The target is a transcriptional regulator of the HxlR family, from Pseudomonadota.

Target sequence: MDTITPRSRHKRLDCSPGCAVEATLGFINGKWKGVVLFHLFEGVLRFNEIRRRLPNVTQRMLTNQLRELEADGLISRKIYPEVPPKVEYSLTARGRSLEPVIMALKAWGDANVDLAPGRVAPAEAEA

Starting binder sequence: SSKKKSIIMLLRMLAKEYQKVAKRKAEREEEGEEDEEADEDDDDYLLEIPITMEYLLKKLANQ

Computed backbone of the complex, before any changes:
Amino acid sequence: MDTITPRSRHKRLDCSPGCAVEATLGFINGKWKGVVLFHLFEGVLRFNEIRRRLPNVTQRMLTNQLRELEADGLISRKIYPEVPPKVEYSLTARGRSLEPVIMALKAWGDANVDLAPGRVAPAEAEA
Amino acid sequence: SSKKKSIIMLLRMLAKEYQKVAKRKAEREEEGEEDEEADEDDDDYLLEIPITMEYLLKKLANQ
């Protein structure tokens, strides 16, 4: 069976045959965690680089999401202790291993949910 | 030790940098000046300085 985390986020009291699915969803649930991981597949990002990729996320919400992802061992925080400092986020090996899962979710969403791809470059429209 | 001394120096410099960044951002807002690039940089620093100081304090405690 997959990891059962502390009661507040990842734990169920019983484990049916679907338990691994539930446990996995617990790591990437909510509006932001899967999308944060998705954008980190492209490489290392700073906080505001992540935030700009996530419309309508607040700084407080993103801070909490990144802390939870780090606590779950899915992302790594790298600190450059200098003046001015820099803090970078990247996937761990465990976080990288979720790529097939995230991409499958995206593929299903693309095929089954009417979320037109973003705005086909309207700036490329003829003037 | 020499490593402890370097960490303490960095902590002092970071605390001073935080105050400097916070002051210049507040002065831009008070004077009604807009500079989105500078505001974004300052927001990065105001977020990253405390994270970096916490990291350094933990490192110092483990020395």
């Amino acid at each position: 069976m997959d990891t059962i985390t502390p009661r507040s986020r990842h734990k169920r009291l019983d484990c049916s045959p679907g338990c691994a699915v539930e446990a996995t969803l617990g790591f990437i649930n909510g509006k932001w965690k899967g999308v944060v991981l998705f954008h980190l597949f492209e490489g290392v990002l700073r906080f505001n680089e992540i935030r700009r990729r996530l419309p309508n996320v607040t700084q407080r919400m993103l801070t909490n999401q990144l802390r939870e992802l780090e606590a779950d061992g899915l992302i790594s925080r790298k600190i450059y202790p200098e003046v001015p400092p820099k803090v970078e986020y990247s996937l761990t090996a465990r976080g990288r291993s979720l790529e097939p899962v995230i991409m499958a979710l995206k593929a299903w969403g693309d095929a089954n949910v009417d979320l037109a791809p973003g705005r086909v470059a309207p700036a490329e429209a003829e003037a | 030790s020499s490593k402890k001394k370097s960490i303490i120096m960095l902590l002092r410099m970071l605390a001073k940098e935080y105050q400097k960044v916070a002051k210049r951002k507040a002065e831009r807002e008070e004077e009604g000046e807009e500079d989105e690039e500078a505001d974004e940089d300052d927001d990065d620093y105001l977020l990253e300085i405390p994270i970096t100081m916490e990291y350094l304090l933990k490192k110092l405690a483990n020395q």

All structures and binding outcomes here are computed predictions, not measurements.

The first mutant changes the binder's leucine 10 to alanine, aspartate 44 to glutamate and leucine 47 to phenylalanine. In the first helix, Leu10 grazes the target's Pro81–Val83 loop; in the second, Asp44 hydrogen-bonds to target Asn48 and Leu47 rests on target Phe47. Against the reference, the best design so far, the mutant is predicted to be a far poorer binder. Glu44 adds a salt bridge to target Arg46 and the new phenylalanine still meets target Phe47, but Ala10 falls short of the loop. An extra salt bridge evidently guarantees nothing.

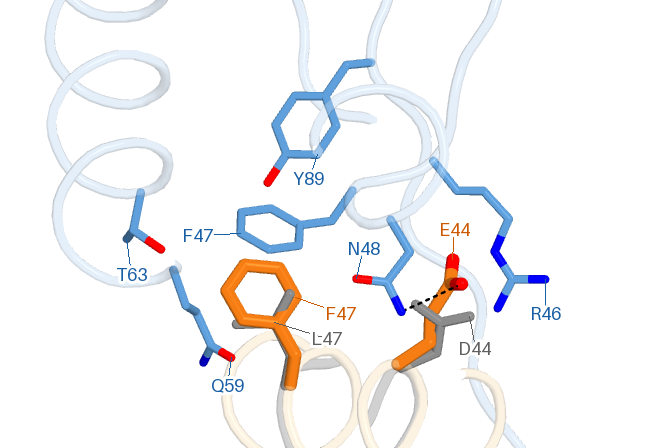
Aspartate 44 to glutamate and leucine 47 to phenylalanine near target Arg46, Phe47 and Asn48, with old side chains gray, new ones orange and target residues blue. Dashes in these pictures mark polar contacts in a single prediction; a bond that most other predictions lack is treated as absent in the text.

Again from the starting design, threonine 52 goes to valine and lysine 59 to glutamate. Thr52 packs against target Ile79, Pro81 and Pro85, while Lys59 has no lasting partner. This mutant is predicted to bind less tightly. Valine, shaped like threonine, keeps those contacts, but binder Tyr55 leaves Pro81. That loss or the charge reversal may be responsible.

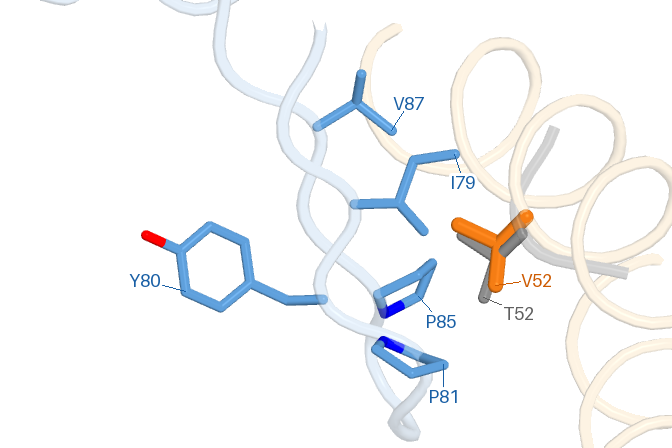
Threonine 52 to valine beside target Ile79, Pro81 and Pro85.

Next come leucine 14 to isoleucine, glutamate 17 to tyrosine and leucine 56 to threonine. Leu14 touches target Val83 and Pro85, Glu17 touches Val83, and Leu56 touches Pro81. Predicted affinity sinks far below the reference, and the binder cannot be placed reliably. Isoleucine and threonine branch close to the backbone and suit helices less than leucine, which may unsettle the grip on this loop.

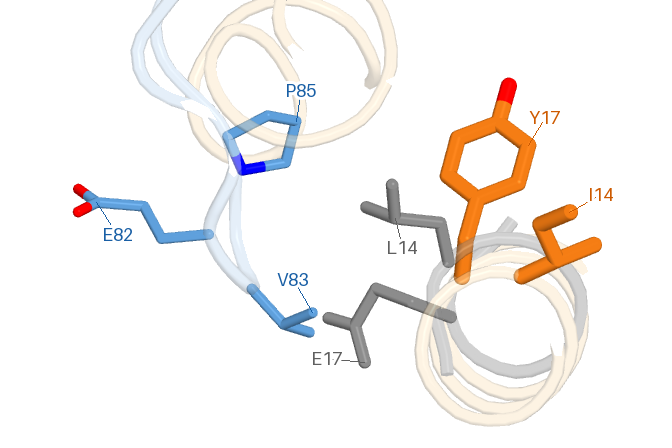
Leucine 14 to isoleucine and glutamate 17 to tyrosine, overlaid on the earlier pose near target Val83 and Pro85.

Now isoleucine 49 becomes valine and isoleucine 51 becomes leucine. Ile49 covers target Pro85, and Ile51 lies on the strand residues Arg77, Ile79 and Val87. Modelled binding is far looser, with no trustworthy pose. Both changes preserve hydrophobicity, so this surface probably demands a particular shape at one or both positions.

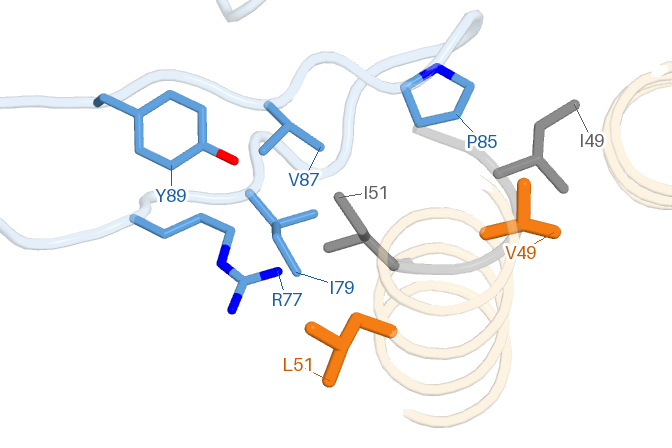
Isoleucine 49 to valine and isoleucine 51 to leucine near target Arg77, Ile79, Pro85 and Val87.

Another mutant takes leucines 10 and 56, both beside target Pro81, to methionine, and glutamate 48 to isoleucine. Glu48 forms a salt bridge with target Arg46, packs against Lys86 and Val87, and hydrogen-bonds to the Val87 backbone. Computed affinity is much lower. Both methionines reach Pro81, and Ile48 settles on target Phe47 and Pro85. Isoleucine can make neither of glutamate's polar bonds, a likely cost that a new salt bridge from binder Asp44 to target Arg51 does not repay.

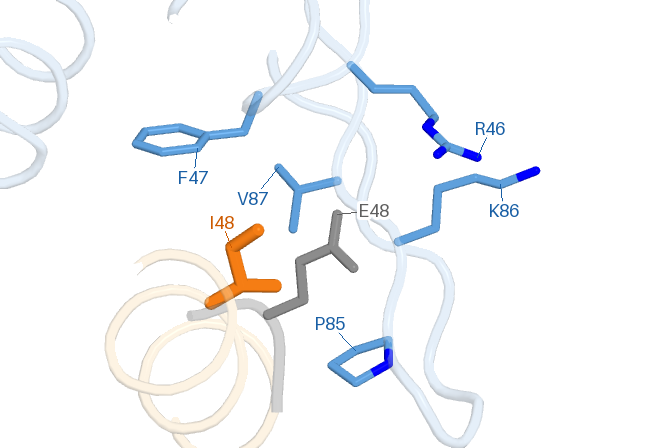
Glutamate 48 to isoleucine among target Arg46, Phe47, Pro85 and Val87.

Consider tyrosine 45 to histidine with threonine 52 to glutamate. Tyr45 leans on target Pro84, and Thr52 sits among Ile79, Pro81 and Pro85. The pair is expected to weaken binding greatly, and no dependable pose emerges. Pushing a charge into that nonpolar patch is a plausible cause, though the smaller ring at 45 may contribute.

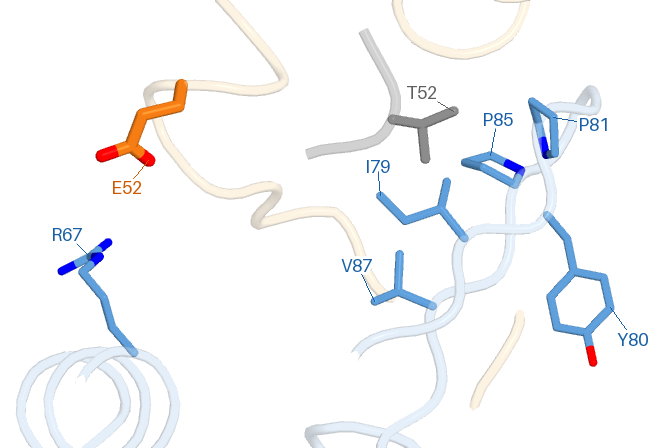
Threonine 52 to glutamate, overlaid on the earlier pose near target Ile79, Pro81 and Pro85.

Here leucine 14 changes to asparagine, lysine 20 to arginine and threonine 52 to valine. Leu14 and Thr52 both touch target Pro85; Lys20 makes no regular contact. These changes are predicted to leave binding about where it was, so the reference stays. Asn14 trades packing for a hydrogen bond to the Pro81 backbone, perhaps offsetting the loss of binder Ile51 from target Ile79 and of Tyr55 from Pro81. Val52 packs as threonine does.

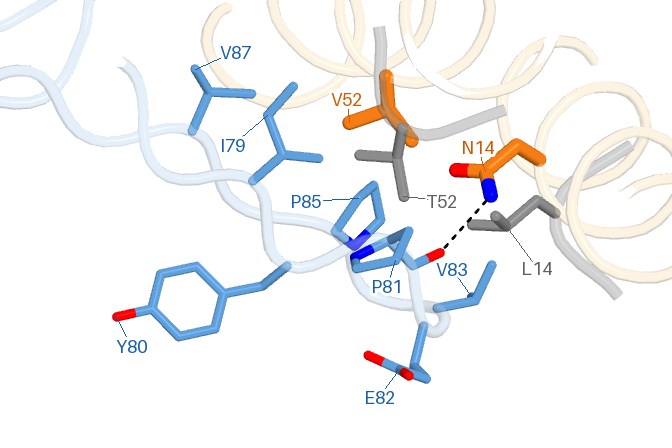
Leucine 14 to asparagine and threonine 52 to valine along target Ile79, Pro81, Val83 and Pro85.

Leucine 10, at the loop's edge, now becomes tryptophan, and glutamate 48, bonded to target Arg46 and Val87, becomes aspartate. The mutant is predicted to bind much less tightly. Asp48 keeps both polar bonds and Trp10 packs against target Glu82 and Val83, but binder Leu14 loses Val83 and Tyr55 loses Pro81. The bulky ring or the shorter acid may shift the helices on the loop.

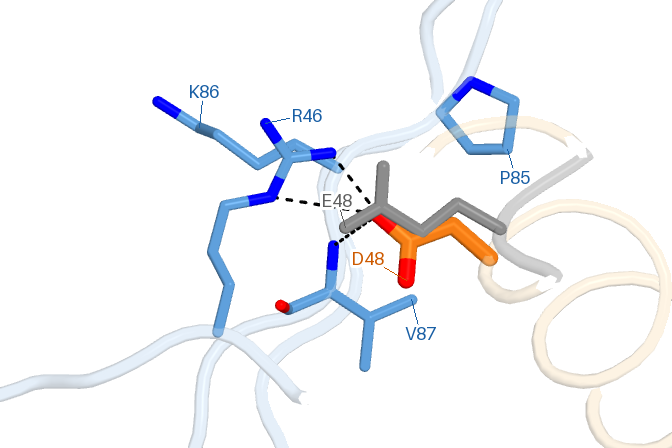
Glutamate 48 to aspartate near target Arg46, Pro85 and Val87.

Take methionine 13 to histidine, tyrosine 45 to aspartate and threonine 52 to valine. The old residues touch target Val83, Pro84 and the Ile79 patch, respectively. Predicted affinity falls far below the reference, and the placement is uncertain. Since Val52 has appeared in a neutral mutant, suspicion falls on the others, especially an aspartate replacing a ring that lay against proline.

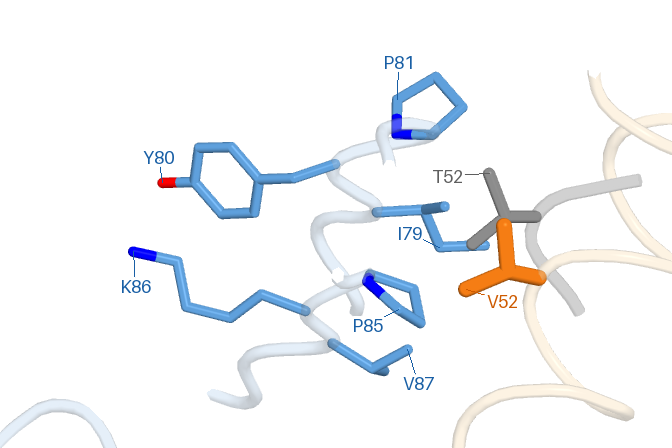
Threonine 52 to valine near target Ile79, Pro81 and Pro85.

The next changes are aspartate 44 to tyrosine and glutamate 48 to glutamine. These acids bond to target Asn48 and Arg46, respectively. Modelled binding is far looser, without a credible pose. Glutamine can hydrogen-bond but cannot form a salt bridge, and tyrosine adds bulk; removing both charges probably suits this arginine-rich surface poorly.

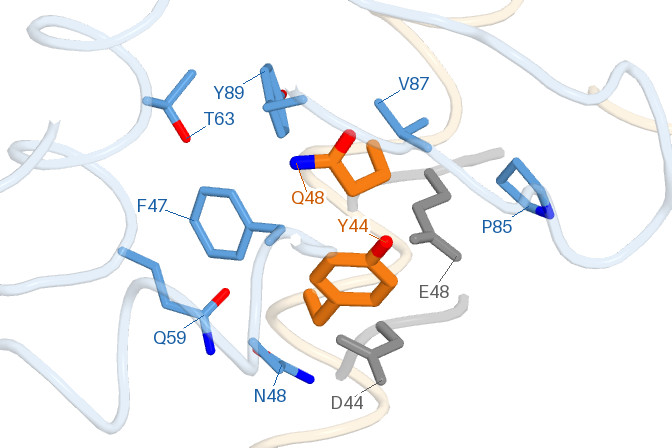
Aspartate 44 to tyrosine and glutamate 48 to glutamine near target Phe47, Asn48 and Val87.

Now methionine 13 goes to glutamine and aspartate 42 to alanine. Met13 packs against target Val83, while Asp42 has no lasting partner. Computed affinity is higher, and this mutant becomes the reference, carrying both changes forward. Gln13 only brushes Val83 and Ala42 stays clear, so contacts do not explain the gain. Alanine may steady the second helix by thinning a crowded run of acids.

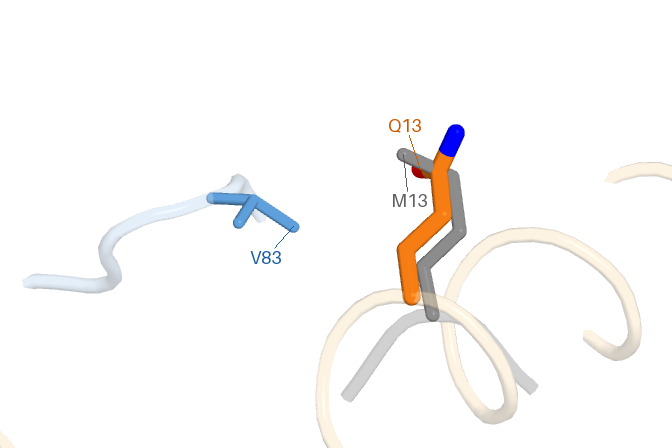
Methionine 13 to glutamine beside target Val83.

On this reference, glutamine 13 becomes aspartate, tyrosine 45 histidine and glutamate 48 leucine. Gln13 skims target Val83, Tyr45 rests on Pro84, and Glu48 bonds to Arg46 and Val87. The changes are expected to weaken binding. Asp13 and His45 keep their predecessors' contacts, while Leu48 packs against target Phe47, Pro85 and Val87. As with isoleucine, the missing polar bonds are the likely cost, although binder Glu40 and Asp44 gain salt bridges to target Arg51.

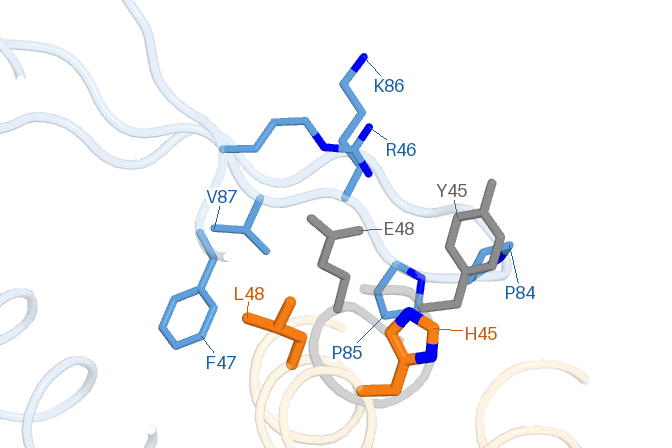
Glutamate 48 to leucine and tyrosine 45 to histidine near target Arg46, Phe47, Pro84 and Val87.

Another mutant combines aspartate 44 to leucine, leucine 47 to asparagine and glutamate 48 to isoleucine. Asp44 bonds to target Asn48, Leu47 touches target Phe47 and Gln59, and Glu48 pairs with Arg46. The result is predicted to be a far poorer binder, with no reliable placement. The chemistry seems inverted: hydrocarbons face polar partners, and an amide faces an aromatic ring.

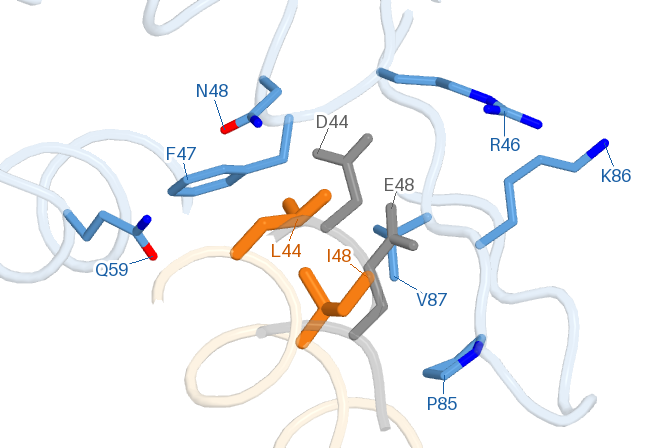
Glutamate 48 to isoleucine and aspartate 44 to leucine near target Arg46, Asn48 and Val87.

Next, leucine 14 changes to asparagine, glutamate 30 to alanine and proline 50 to glutamate. Leu14 packs against target Val83 and Pro85; Glu30, in the first helix, and Pro50, in the second, make no regular contact. This mutant is predicted to bind much more tightly, and it becomes the reference with all three changes.

Asn14 again hydrogen-bonds to the Pro81 backbone, while Ala30 and Glu50 stay off the target. Binder Glu40 and Asp41 gain salt bridges to target Arg51 and Arg52, and the Asp43 backbone bonds to Gln59, though Asp44 loses its bond to Asn48 and Glu48 leaves Lys86. Asn14 appeared earlier without a net gain, so removing a helix-disrupting proline is an attractive explanation, but no mutant isolates it.

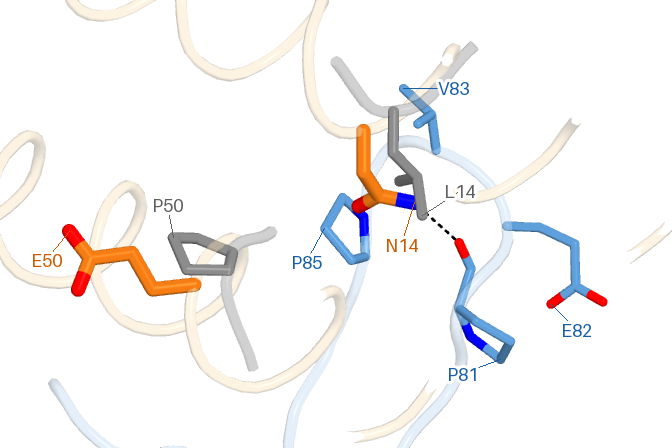
Leucine 14 to asparagine and proline 50 to glutamate, with target Pro81, Val83 and Pro85.

From there, leucine 10 goes to glutamine and tyrosine 45 to arginine. Leu10 now packs against target Pro81 and Glu82, and Tyr45 against Pro84 and Pro85. Predicted affinity drops far below the reference, and the pose is unresolved. Both changes put polar groups against prolines, and Arg45 may also be repelled by target Arg46.

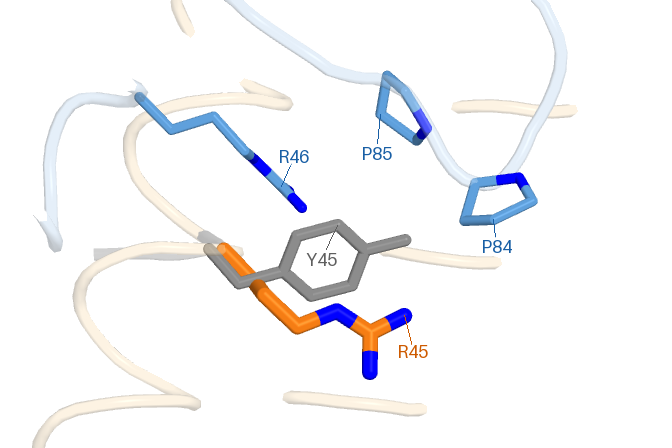
Tyrosine 45 to arginine, overlaid on the earlier pose near target Arg46, Pro84 and Pro85.

Consider lysine 3 to glutamate, glutamate 40 to methionine and threonine 52 to valine. Lys3 has no steady partner, Glu40 pairs with target Arg51, and Thr52 fills its usual patch. Modelled binding is on par with the reference, which stays. Met40 still packs against Arg51 and Val52 keeps its contacts, though binder Asp44 stops packing on Arg51 and Tyr45 leaves Pro84. The salt bridge at 40 looks dispensable.

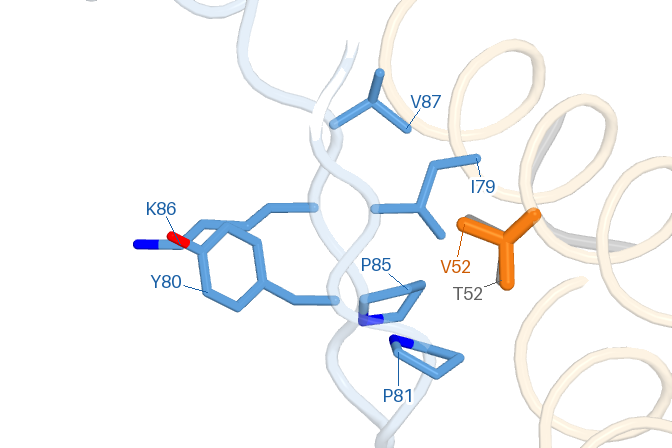
Threonine 52 to valine against target Ile79, Pro81 and Pro85.

A related mutant pairs lysine 23 to arginine with glutamate 40 to methionine and threonine 52 to valine. Lys23 is off the interface, whereas Glu40 meets target Arg51 and Thr52 the Ile79 patch. Computed affinity is similar, and the reference stands. Arg23 finds no partner, Met40 and Val52 pack as before, and Tyr45 again leaves Pro84. Position 52 apparently does not need its hydroxyl.

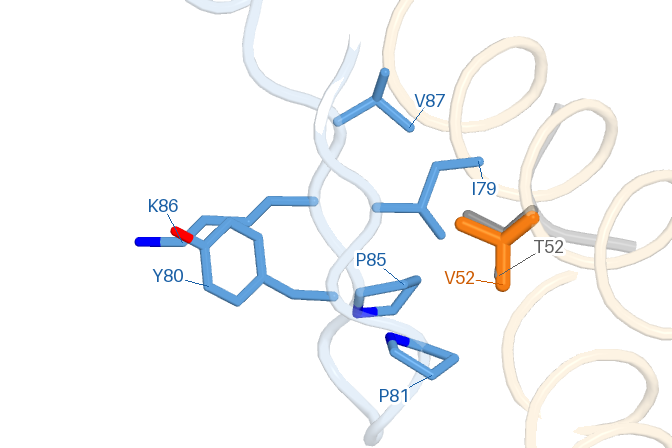
Threonine 52 to valine amid target Ile79, Pro81 and Pro85.

Now asparagine 14 becomes histidine and threonine 52 aspartate. Asn14 bonds to the target's Pro81 backbone, and Thr52 packs against Ile79, Pro81 and Pro85. The pair is expected to weaken binding greatly. The binder adopts a different pose, with His14 unpartnered and Asp52 in a salt bridge to target Arg67. As with glutamate, the nonpolar patch probably rejects a charge.

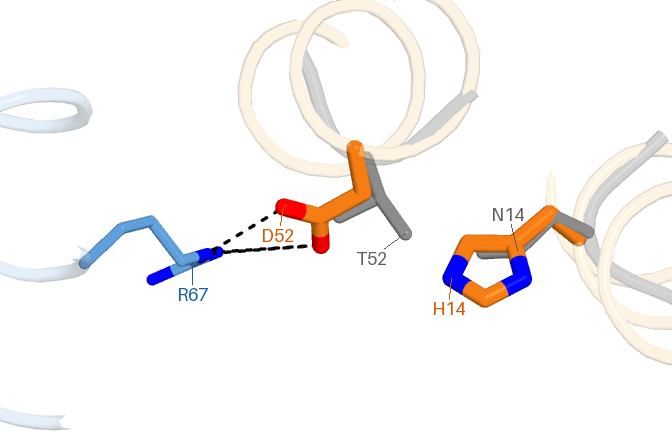
Threonine 52 to aspartate and asparagine 14 to histidine, with the old binder overlaid on the new pose and target Arg67 drawn.

The best design therefore carries Gln13, Asn14, Ala30, Ala42 and Glu50. It has a confidently modelled interface and is predicted to bind far better than the start.

Final binder sequence: SSKKKSIIMLLRQNAKEYQKVAKRKAEREAEGEEDEEADEDADDYLLEIEITMEYLLKKLANQ

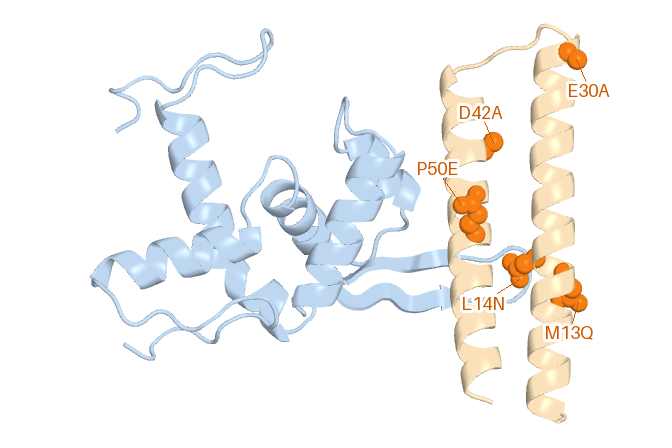
The final complex, with the target pale blue, the binder pale orange and side chains that differ from the start as orange spheres.

The predictions favor a second helix that is acidic at one end and hydrophobic further along. Binder Asp41 and Asp44 face target Arg51, with Asp41 also reaching Arg52, and Glu48 joins Arg46 to the Val87 backbone. Leu47 meets target Phe47, Tyr45 and Ile49 cover the Pro84–Pro85 turn, and Ile51, Tyr55 and Leu56 line the strands and Pro81. Position 52 suits a small, uncharged, branched side chain, while 40 tolerates methionine. From the first helix, Leu10 and Glu17 pack on the loop and Asn14 bonds to its backbone.

The predictions disfavor charge at 45 or 52, reshaping the isoleucines at 49 and 51, and replacing Leu10, Asp44 or Glu48, and they hint that the second helix is better without proline. Every mutant combines changes, so these preferences remain inferences.